# Reshaping a minibinder against a rhinovirus helicase

The surface this binder covered had an exposed β-strand edge, a helix beside it, and a patch of nonpolar side chains between them. It belonged to the SF3 helicase domain of the human rhinovirus 1A genome polyprotein. All structures and binding effects described here were computed, and none of the binders was ever made or assayed.

Target sequence: EAKRIKVLYNKCSNIIKQRKRSEPVAVMIHGPPGTGKSITTNFLARMITNESDVYSLPPDPKYFDGYDNQSVVIMDDIMQNPDGEDMTLFCQMVSSVTFIPPMADLPDKGKPFDSRFILCSTNHSLLAPPTISSLPAMNRRFFFDLDIVVHDNYKDTQGKLDV

Starting minibinder, 69 residues: MKVIYRFYEELPGVKLRLKRNRDLIDPDAEYFLIYVVKDGDDVSFVFENKDTGEIVEYDARGRVLRIIR

The two are predicted to dock like this:
């Protein structure tokens, strides 16, 4: 009887937790290779929250292992996949509609995604998903679209000196 | 309690320029991120126009909270 009451309590708790979520804030950081976009993205994440509250999504994720509703999710180097799977996943995460990320461990299955920020980085200067139908949906989702600008002093040093 | 992070102090060789946002204020102007402000659970982003010194603070959703000209 106590065992049944505990099972019912857990079911009710999960139903209460499965509520309408707020759409995460999506931020894009554009930077060519070697401009420090990954470091920049990580520092921005830590300004928004703290180290233990950041989840870095691995490339080509089969499972969201280690995800525990961290406030900030990082999607590094997006738009590399020609099939657009990363952009489909991005659109699923940046939504108010329920999203259940795939989890390898049974106790973690069925936990809804609920994060506040999605920080993305890309080498591309433009948002160019594989299909035209994805572009308007993706563009509407980025609240902040930023690019990295290299400090001007470095250009002056490179252009002037000989021996 | 309000905490202000000065972006340039964290990455002194790097500037973050706003390419576009959901609320356009001046599409021809260059705005650079200077602060990230935390006030409890609220996060805002402060940008500066390089040429005029105008400062715009956006809430996390890209809505303008204040403008200082």
């Amino acid at each position: 009887e106590a065992k049944r009451i505990k099972v019912l309590y857990n079911k009710c708790s999960n139903i209460i937790k499965q509520r309408k979520r707020s759409e995460p804030v999506a931020v894009m950081i554009h930077g060519p290779p070697g401009t420090g976009k990954s470091i920049t993205t990580n520092f921005l994440a830590r300004m928004i929250t703290n180290e233990s509250d950041v989840y870095s999504l691995p490339p080509d994720p089969k499972y969201f292992d280690g995800y525990d509703n961290q406030s900030v999710v990082i999607m590094d180097d997006i738009m590399q996949n020609p099939d657009g799977e990363d952009m489909t996943l991005f659109c699923q995460m940046v939504s108010s509609v329920t999203f259940i990320p795939p989890m390898a461990d049974l106790p973690d299955k069925g936990k809804p995604f609920d994060s506040r920020f999605i920080l993305c980085s890309t080498n591309h200067s433009l948002l160019a998903p594989p299909t035209i139908s994805s572009l308007p949906a993706m563009n509407r989702r980025f609240f902040f679209d930023l690019d990295i600008v290299v400090h001007d002093n470095y250009k002056d040093t490179q252009g002037k000196l000989d021996v | 309690m309000k905490v202000i992070y000065r972006f340039y102090e964290e990455l002194p060789g790097v500037k973050l320029r706003l390419k576009r946002n959901r609320d356009l204020i001046d599409p021809d102007a260059e705005y650079f991120l200077i602060y990230v402000v935390k006030d409890g659970d609220d996060v805002s982003f402060v940008f500066e126009n390089k040429d005029t010194g105008e400062i715009v603070e956006y809430d996390a959703r890209g809505r303008v909270l204040r403008i200082i000209r």

The binder's second strand ran along that edge, making backbone hydrogen bonds to target Asp145, Asp147 and Val149. The rest of its sheet lay over target Met47, Ile48, Phe117 and Phe144. Each round applied mutations to the running best binder, initially the starting design.

## Round 1: p.Gly13Val/p.Phe45Glu

Binder Gly13, in a loop, shared a backbone hydrogen bond with target His151, while binder Phe45, on strand 4, lay against target Ile48, Phe117 and Phe144. With valine and glutamate in their places, the predicted effect was strongly negative.

Val13 reached target Tyr154 and Leu161, but Glu45 kept only target Phe144. Putting a charge into a nonpolar patch was the likelier cause.

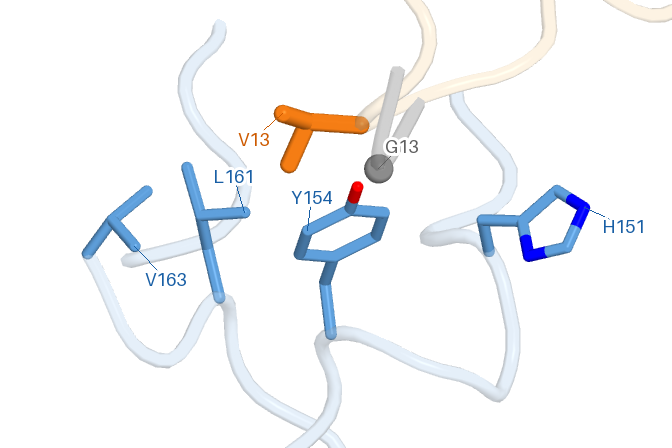
Binder p.Gly13Val near target His151, Tyr154 and Leu161, with the old residue gray, the new one orange and target residues blue. Only one of the repeated predictions is pictured each time, with dashes for its possible hydrogen bonds; some don't hold up in repeat predictions, and the text doesn't count them.

## Round 2: p.Tyr5Arg/p.Lys15Asp/p.Lys19Arg/p.Lys38Val

Binder Tyr5 and Lys38 touched target Met47 and Ile48, respectively. On binder strand 2, Lys15 paired with target Val149, and Lys19 lay across target His30 and Asp145 through Asp147. The predicted effect of the four swaps was neutral.

Arg19 formed a salt bridge with target Asp147, and Arg5 and Asp15 added hydrogen bonds. Such exposed bonds may barely repay the cost of displacing water.

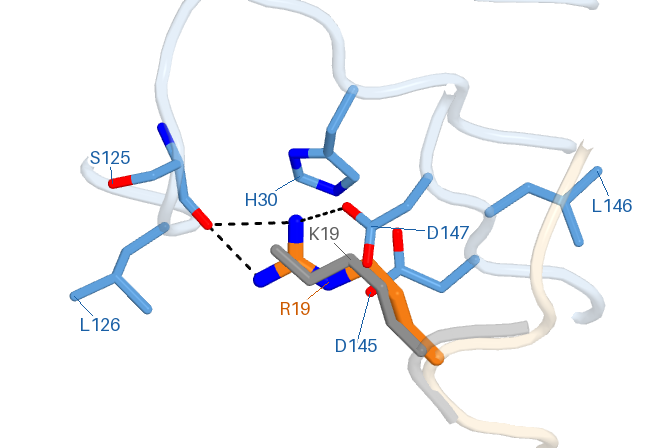
Binder p.Lys19Arg with target His30, Ser125, Asp145 and Asp147.

## Round 3: p.Lys19Arg/p.Arg61Asn

The same lysine swap came with asparagine for binder Arg61, a loop residue that touched target Val25 and Phe143 and bonded to the target's Glu23 backbone. The prediction hardly moved.

Arg19 made salt bridges to target Asp145 and Asp147, while Asn61 only grazed the target, so gain and loss may have cancelled.

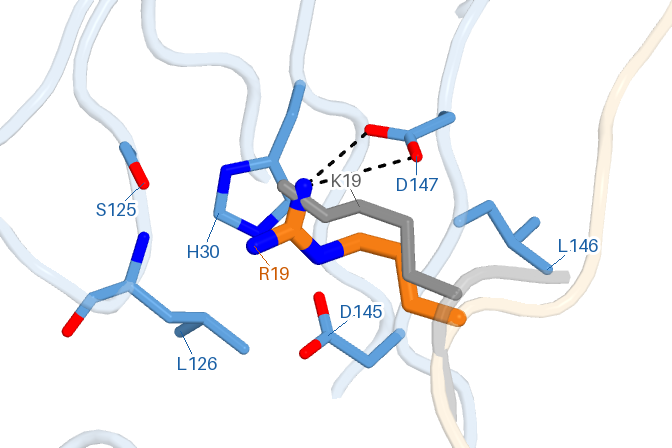
Binder p.Lys19Arg beside target Leu126, Asp145 and Asp147.

## Round 4: p.Leu33Phe/p.Val36Asp

On binder strand 3, Leu33 just brushed target Leu44, and Val36 rested on target Met47. Replacing both had a negative predicted effect.

Phe33 reached target Leu44 and Met47, but Asp36 put a carboxylate against that same methionine, probably a poor match.

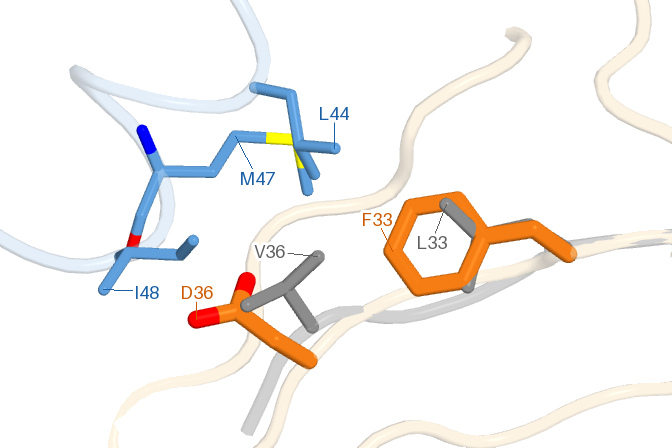
Binder p.Leu33Phe/p.Val36Asp with target Leu44, Met47 and Ile48.

## Round 5: p.Asp41Glu/p.Ala60Trp

Two binder loop residues grew: Asp41, whose backbone bonded to target Arg116, and Ala60, which touched target Phe117. The predicted effect was negligible.

Glu41 kept the bond, and Trp60 spread onto target Val25 and Arg116. Contacts lost along binder strand 2 may have offset the extra coverage.

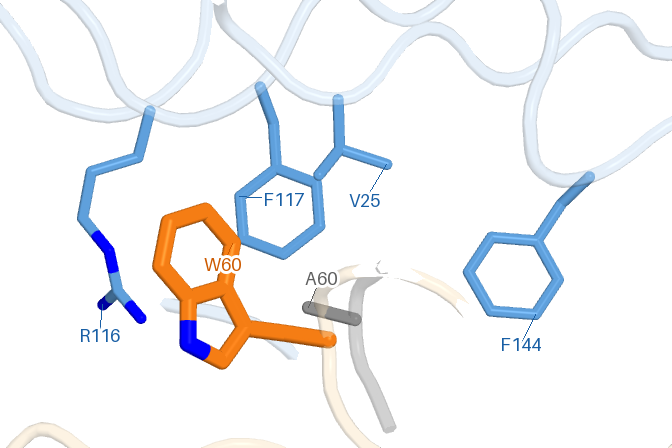
Binder p.Ala60Trp with target Val25, Arg116 and Phe117.

## Round 6: p.Gly13Phe/p.Lys19Arg/p.Arg61Tyr

Rings replaced binder Gly13, by target His151, and binder Arg61, by target Glu23, while Lys19, over the target's strand edge, became arginine. Together they were neutral in the prediction.

Phe13 met target Ile39, Tyr154 and Leu161, and Arg19 bonded to target His30. Hydrogen bonds to target Glu23 and Arg116 disappeared, perhaps balancing those gains.

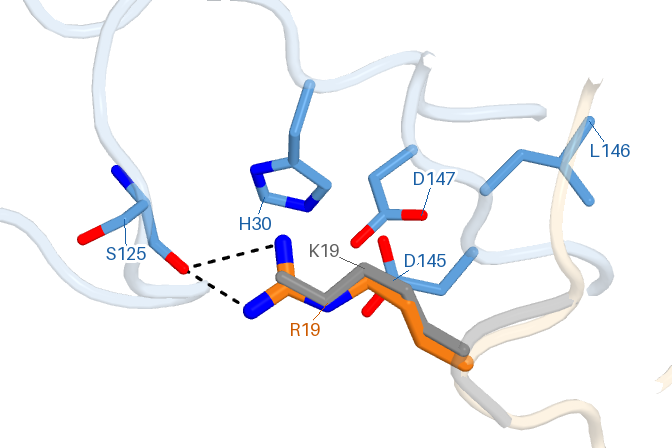
Binder p.Lys19Arg near target His30, Ser125 and Asp145.

## Round 7: p.Gly13Phe/p.Asn21Ala

Binder Gly13 offered only its backbone bond to target His151, and binder Asn21, ending strand 2, scarcely reached target Phe143. The predicted effect was positive, and this design became the running best.

Phe13 lay against target Tyr154, Leu161 and Val163, Ala21 met target Phe144, and binder Arg22 gained a backbone bond to target Phe143. Longer strand pairing plausibly helped, though neither mutation was tried alone.

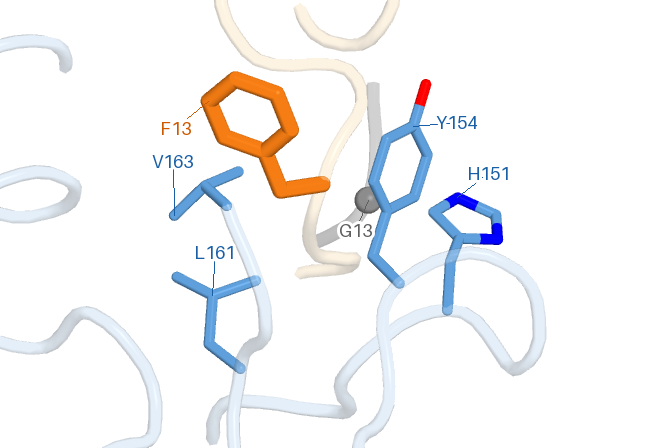
Binder p.Gly13Phe with target His151, Tyr154, Leu161 and Val163.

## Round 8: p.Pro12Thr/p.Tyr58Met/p.Arg61Ser

In the binder, Pro12 skimmed target His151 and Tyr154, Tyr58 on strand 5 touched target Phe144, and Arg61 bonded to target Glu23. Changing all three gave a negative predicted effect.

Met58 kept its partner, while Ser61 lost the bond. Binder Lys2 newly met target Tyr9 and Cys12, suggesting a shifted pose that no single mutation clearly explained.

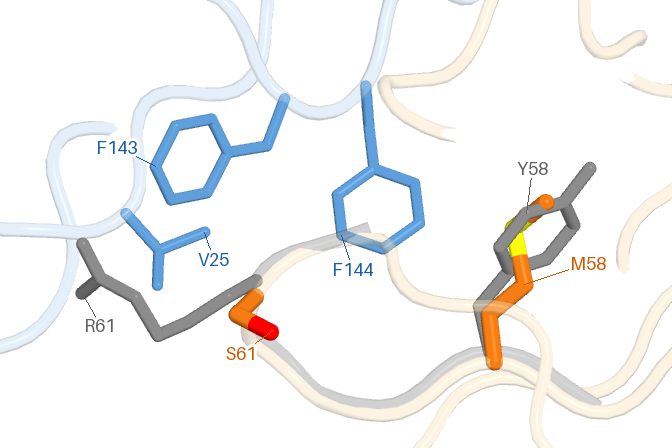
Binder p.Tyr58Met/p.Arg61Ser near target Val25, Phe143 and Phe144, with the old binder overlaid on the new pose.

## Round 9: p.Arg17Lys/p.Arg22Met/p.Val43Trp/p.Phe47Ile

Binder Arg17 formed a salt bridge with target Asp147, and binder Arg22 paired with target Phe143. On binder strand 4, Val43 touched target Ile48 and Phe117, and Phe47 touched target Leu146. The predicted effect was large and negative.

Lys17 lost the salt bridge, Met22 had no lasting contact, and Ile47 nearly left the interface, while Trp43 kept its partners. Several losses probably added up.

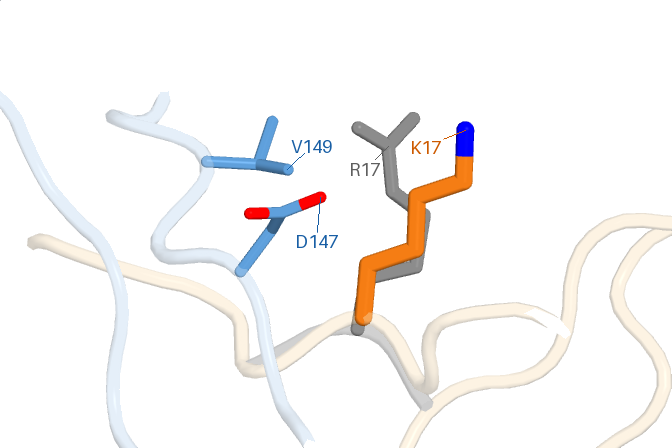
Binder p.Arg17Lys with target Asp147 and Val149.

## Round 10: p.Phe7Ile/p.Arg20Tyr/p.Phe45Trp

In the binder, Phe7 touched target Met47, Arg20 bonded to the backbone of target Phe142 and Asp145, and Phe45 covered the nonpolar patch. Their replacement left the prediction about level.

Ile7 kept its contact, Tyr20 kept the strand pairing, and Trp45 met target Val27, Ile48 and Phe144. The patch apparently accepted another large, mostly nonpolar ring.

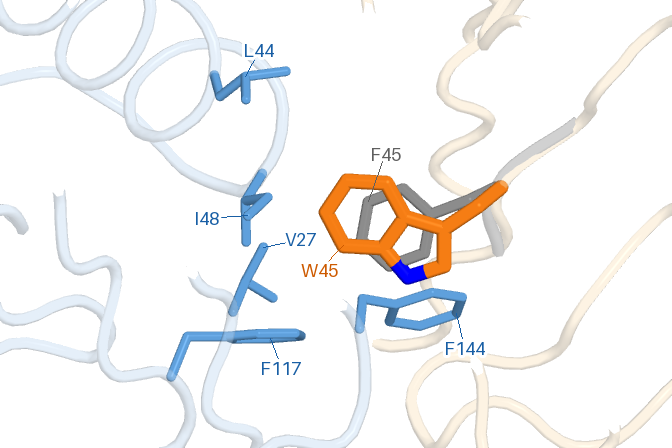
Binder p.Phe45Trp with target Val27, Ile48, Phe117 and Phe144.

## Round 11: p.Lys19Arg/p.Lys38Arg/p.Arg61Tyr

Binder Lys19, Lys38 and Arg61 bonded to the target backbone at Ser125, Thr49 and Glu23, respectively. A slightly positive predicted effect made this combination the running best.

Arg19 added a hydrogen bond to target His30, Arg38 lay along target Ile48 and Thr49, and Tyr61 covered target Val25 and Phe143. Arginine's broad tip may have fitted better, but the credit could not be divided.

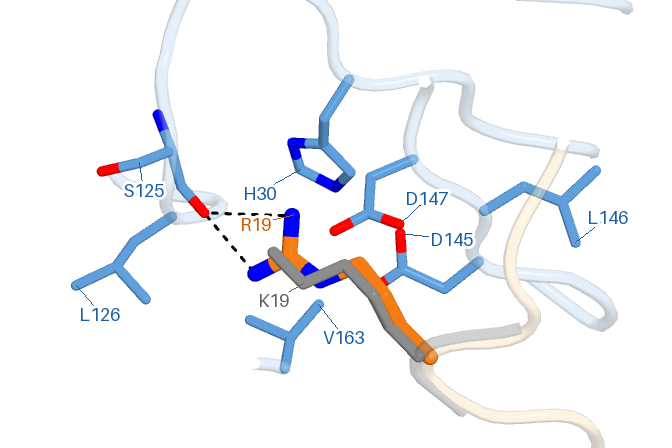
Binder p.Lys19Arg among target His30, Ser125, Asp145 and Asp147.

## Round 12: p.Leu11Ser/p.Arg38Lys/p.Tyr58Phe

From a binder loop, Leu11 touched target Thr40 and Phe43. Binder Arg38 lay on target Ile48 and Thr49, and binder Tyr58 on target Phe144. No clear predicted effect followed.

Ser11, Lys38 and Phe58 retained target Phe43, Ile48 and Phe144, respectively, which was apparently enough.

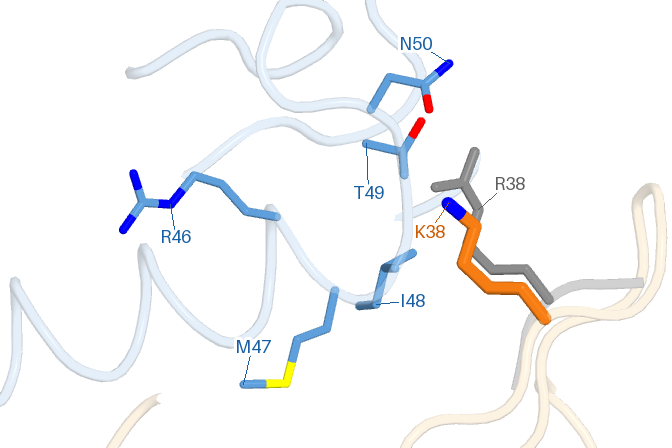
Binder p.Arg38Lys with target Met47, Ile48 and Thr49.

## Round 13: p.Leu11Phe/p.Arg19Lys/p.Tyr61Arg

Binder Leu11, on the target helix, was enlarged, while binder Arg19 and Tyr61, by target His30 and Val25 respectively, reverted. The predicted effect was slightly negative.

Phe11 added target Ile39 and Arg61 regained target Glu23, but Lys19 lacked the bond to target His30. These mixed changes left the cause unclear.

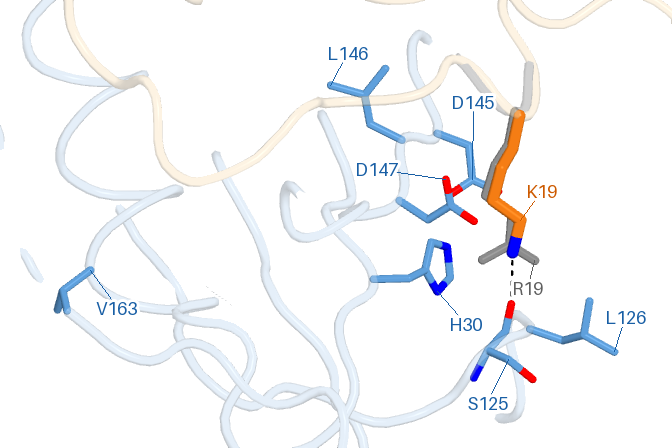
Binder p.Arg19Lys with target His30, Ser125 and Asp147.

## Round 14: p.Leu11Tyr/p.Phe45Tyr/p.Gly62Ile

Tyrosines replaced binder Leu11 on the target helix and binder Phe45 in the nonpolar patch. Isoleucine replaced binder Gly62, which lightly touched target Phe143 and Phe144. The predicted effect came out negative.

Tyr11 bonded to target Thr40, Tyr45 lost target Ile48 and Phe117, and Ile62 met target Lys6 and Tyr9. A hydroxyl in the patch or a crowded loop could have been responsible.

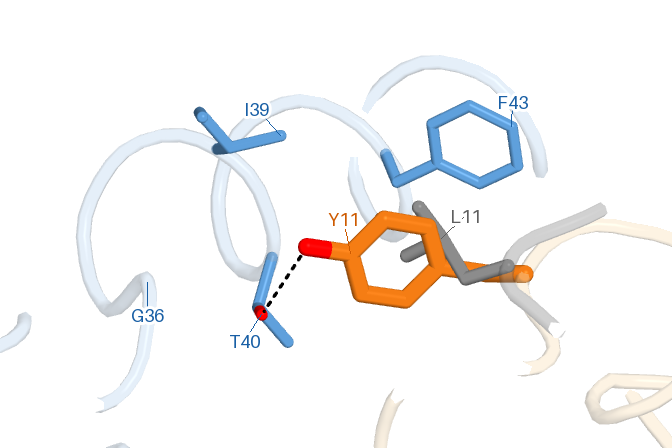
Binder p.Leu11Tyr with target Ile39, Thr40 and Phe43.

## Round 15: p.Glu10Val/p.Arg20Tyr

Binder Glu10, in a loop, rested on target Met47, and binder Arg20 bonded to the backbone of target Asn139, Phe142 and Asp145. The pair of mutations had a neutral predicted effect.

Val10 added target Phe43, while Tyr20 held only target Asp145, possibly an even trade of hydrogen bonds for packing.

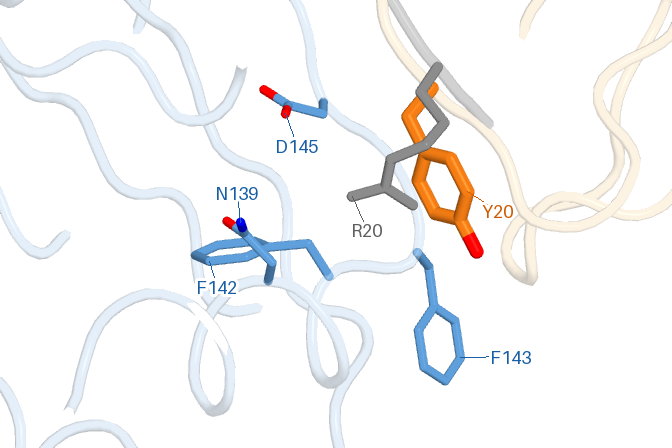
Binder p.Arg20Tyr with target Asn139, Phe142 and Asp145.

## Round 16: p.Lys2Pro/p.Arg20Tyr

Binder Lys2 had no consistent target partner, whereas binder Arg20 still held its bonds to the target backbone. With proline and tyrosine there, predicted binding was essentially unchanged.

Pro2 stayed clear of the target, and Tyr20 touched target Pro129 and Asp145. The preserved strand pairing may have explained the tolerance.

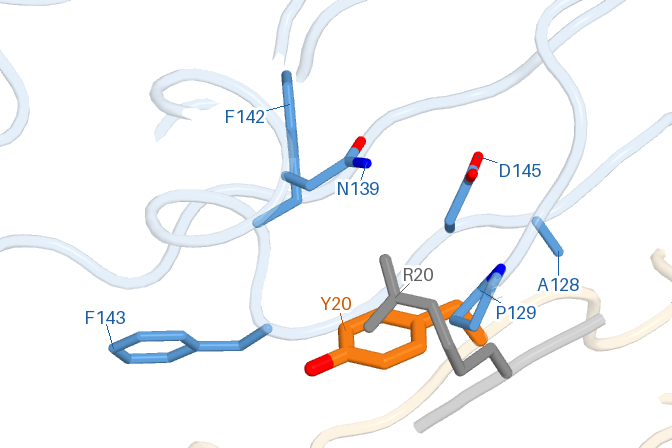
Binder p.Arg20Tyr near target Ala128, Pro129 and Asp145.

## Round 17: p.Arg19Lys/p.Arg20Lys/p.Arg38Lys

Three binder arginines, whose hydrogen-bond partners included target His30, Phe142 and Ile48, became lysines. Although charge was conserved, the predicted effect was negative.

Lys19 lost target His30 and Ser125, Lys20 lost target Phe142, and Lys38 moved its bond to target Thr49. Reach and hydrogen bonding seemed to matter beyond charge alone.

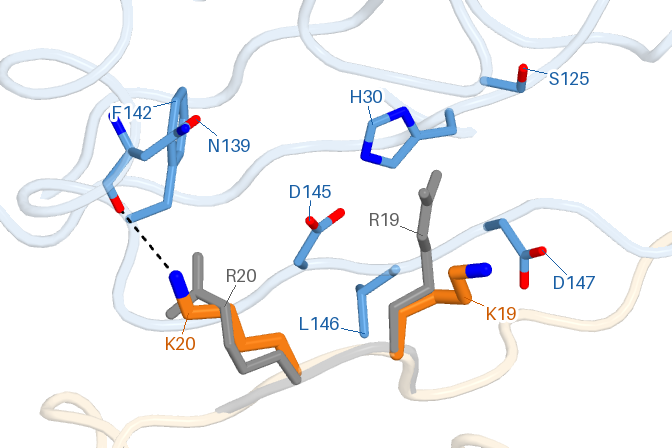
Binder p.Arg19Lys/p.Arg20Lys with target His30, Ser125, Asn139 and Phe142.

## Round 18: p.Tyr8Ala/p.Glu10Val/p.Arg20Tyr/p.Tyr61Arg

In the binder, loop residue Tyr8 had no stable target contact, Glu10 touched target Met47, Arg20 bonded to the target backbone, and Tyr61 covered target Val25 and Phe143. The predicted effect was slightly positive, giving a new running best.

Val10 added target Phe43, Tyr20 leaned on target Asp145, and Arg61 bonded again to target Glu23. Ala8 remained off the interface. Since p.Glu10Val/p.Arg20Tyr had been neutral, one or both of the other mutations probably tipped the balance.

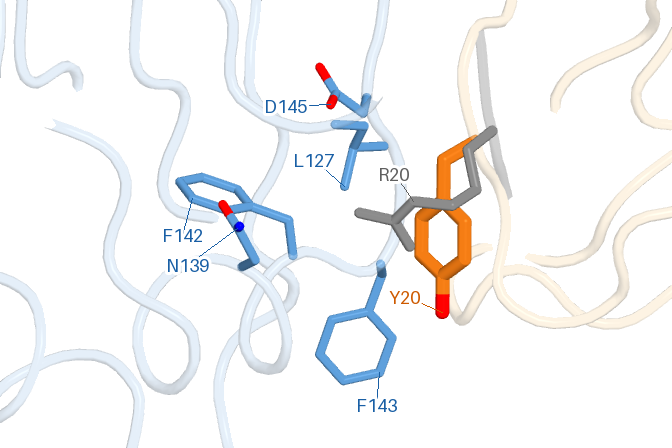
Binder p.Arg20Tyr beside target Asn139, Phe142, Phe143 and Asp145.

## The resulting design: p.Tyr8Ala/p.Glu10Val/p.Gly13Phe/p.Lys19Arg/p.Arg20Tyr/p.Asn21Ala/p.Lys38Arg

The round 18 design was the best overall: MKVIYRFAEVLPFVKLRLRYARDLIDPDAEYFLIYVVRDGDDVSFVFENKDTGEIVEYDARGRVLRIIR

It accumulated the changes from rounds 7, 11 and 18, with binder position 61 back at arginine. Relative to the start, the predicted effect was strongly positive, and the interface was modelled with confidence.

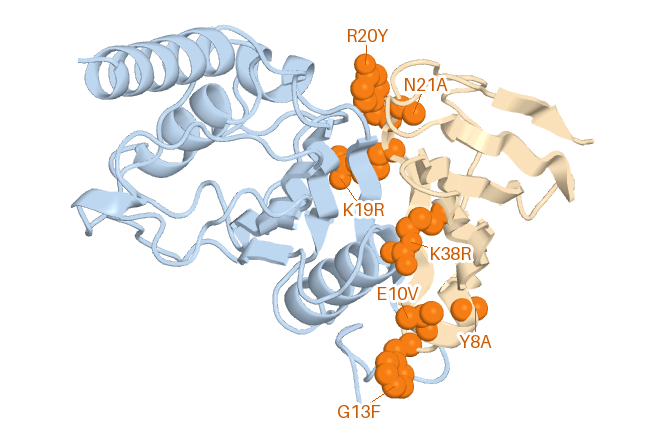
The whole final complex, with the target pale blue, the binder pale orange and side chains that differ from the start as orange spheres.

## What this target wants from a binder

The predictions favored a binder strand paired along the target's edge from Phe143 to His151. In the best design, binder Phe13 covered target Tyr154 and Leu161 at one end, and the small binder Ala21 met target Phe144 at the other, a pair that arrived together.

They also favored nonpolar side chains over target Met47, Ile48, Phe117, Phe144 and Leu146, supplied by binder Val36, Val43, Phe45 and Phe47. Around these, binder Arg17 formed a salt bridge with target Asp147, Arg19 lay over target His30, and Arg38 and Arg61 bonded to the target backbone. Binder positions 20 and 61 accepted either arginine or tyrosine.

The predictions disfavored combinations that put a charge at binder position 36 or 45, added a hydroxyl at 45 with bulk at 62, stripped contacts from 17, 22 and 47, or exchanged several arginines for lysines. Extra contacts alone often left predicted binding where it was.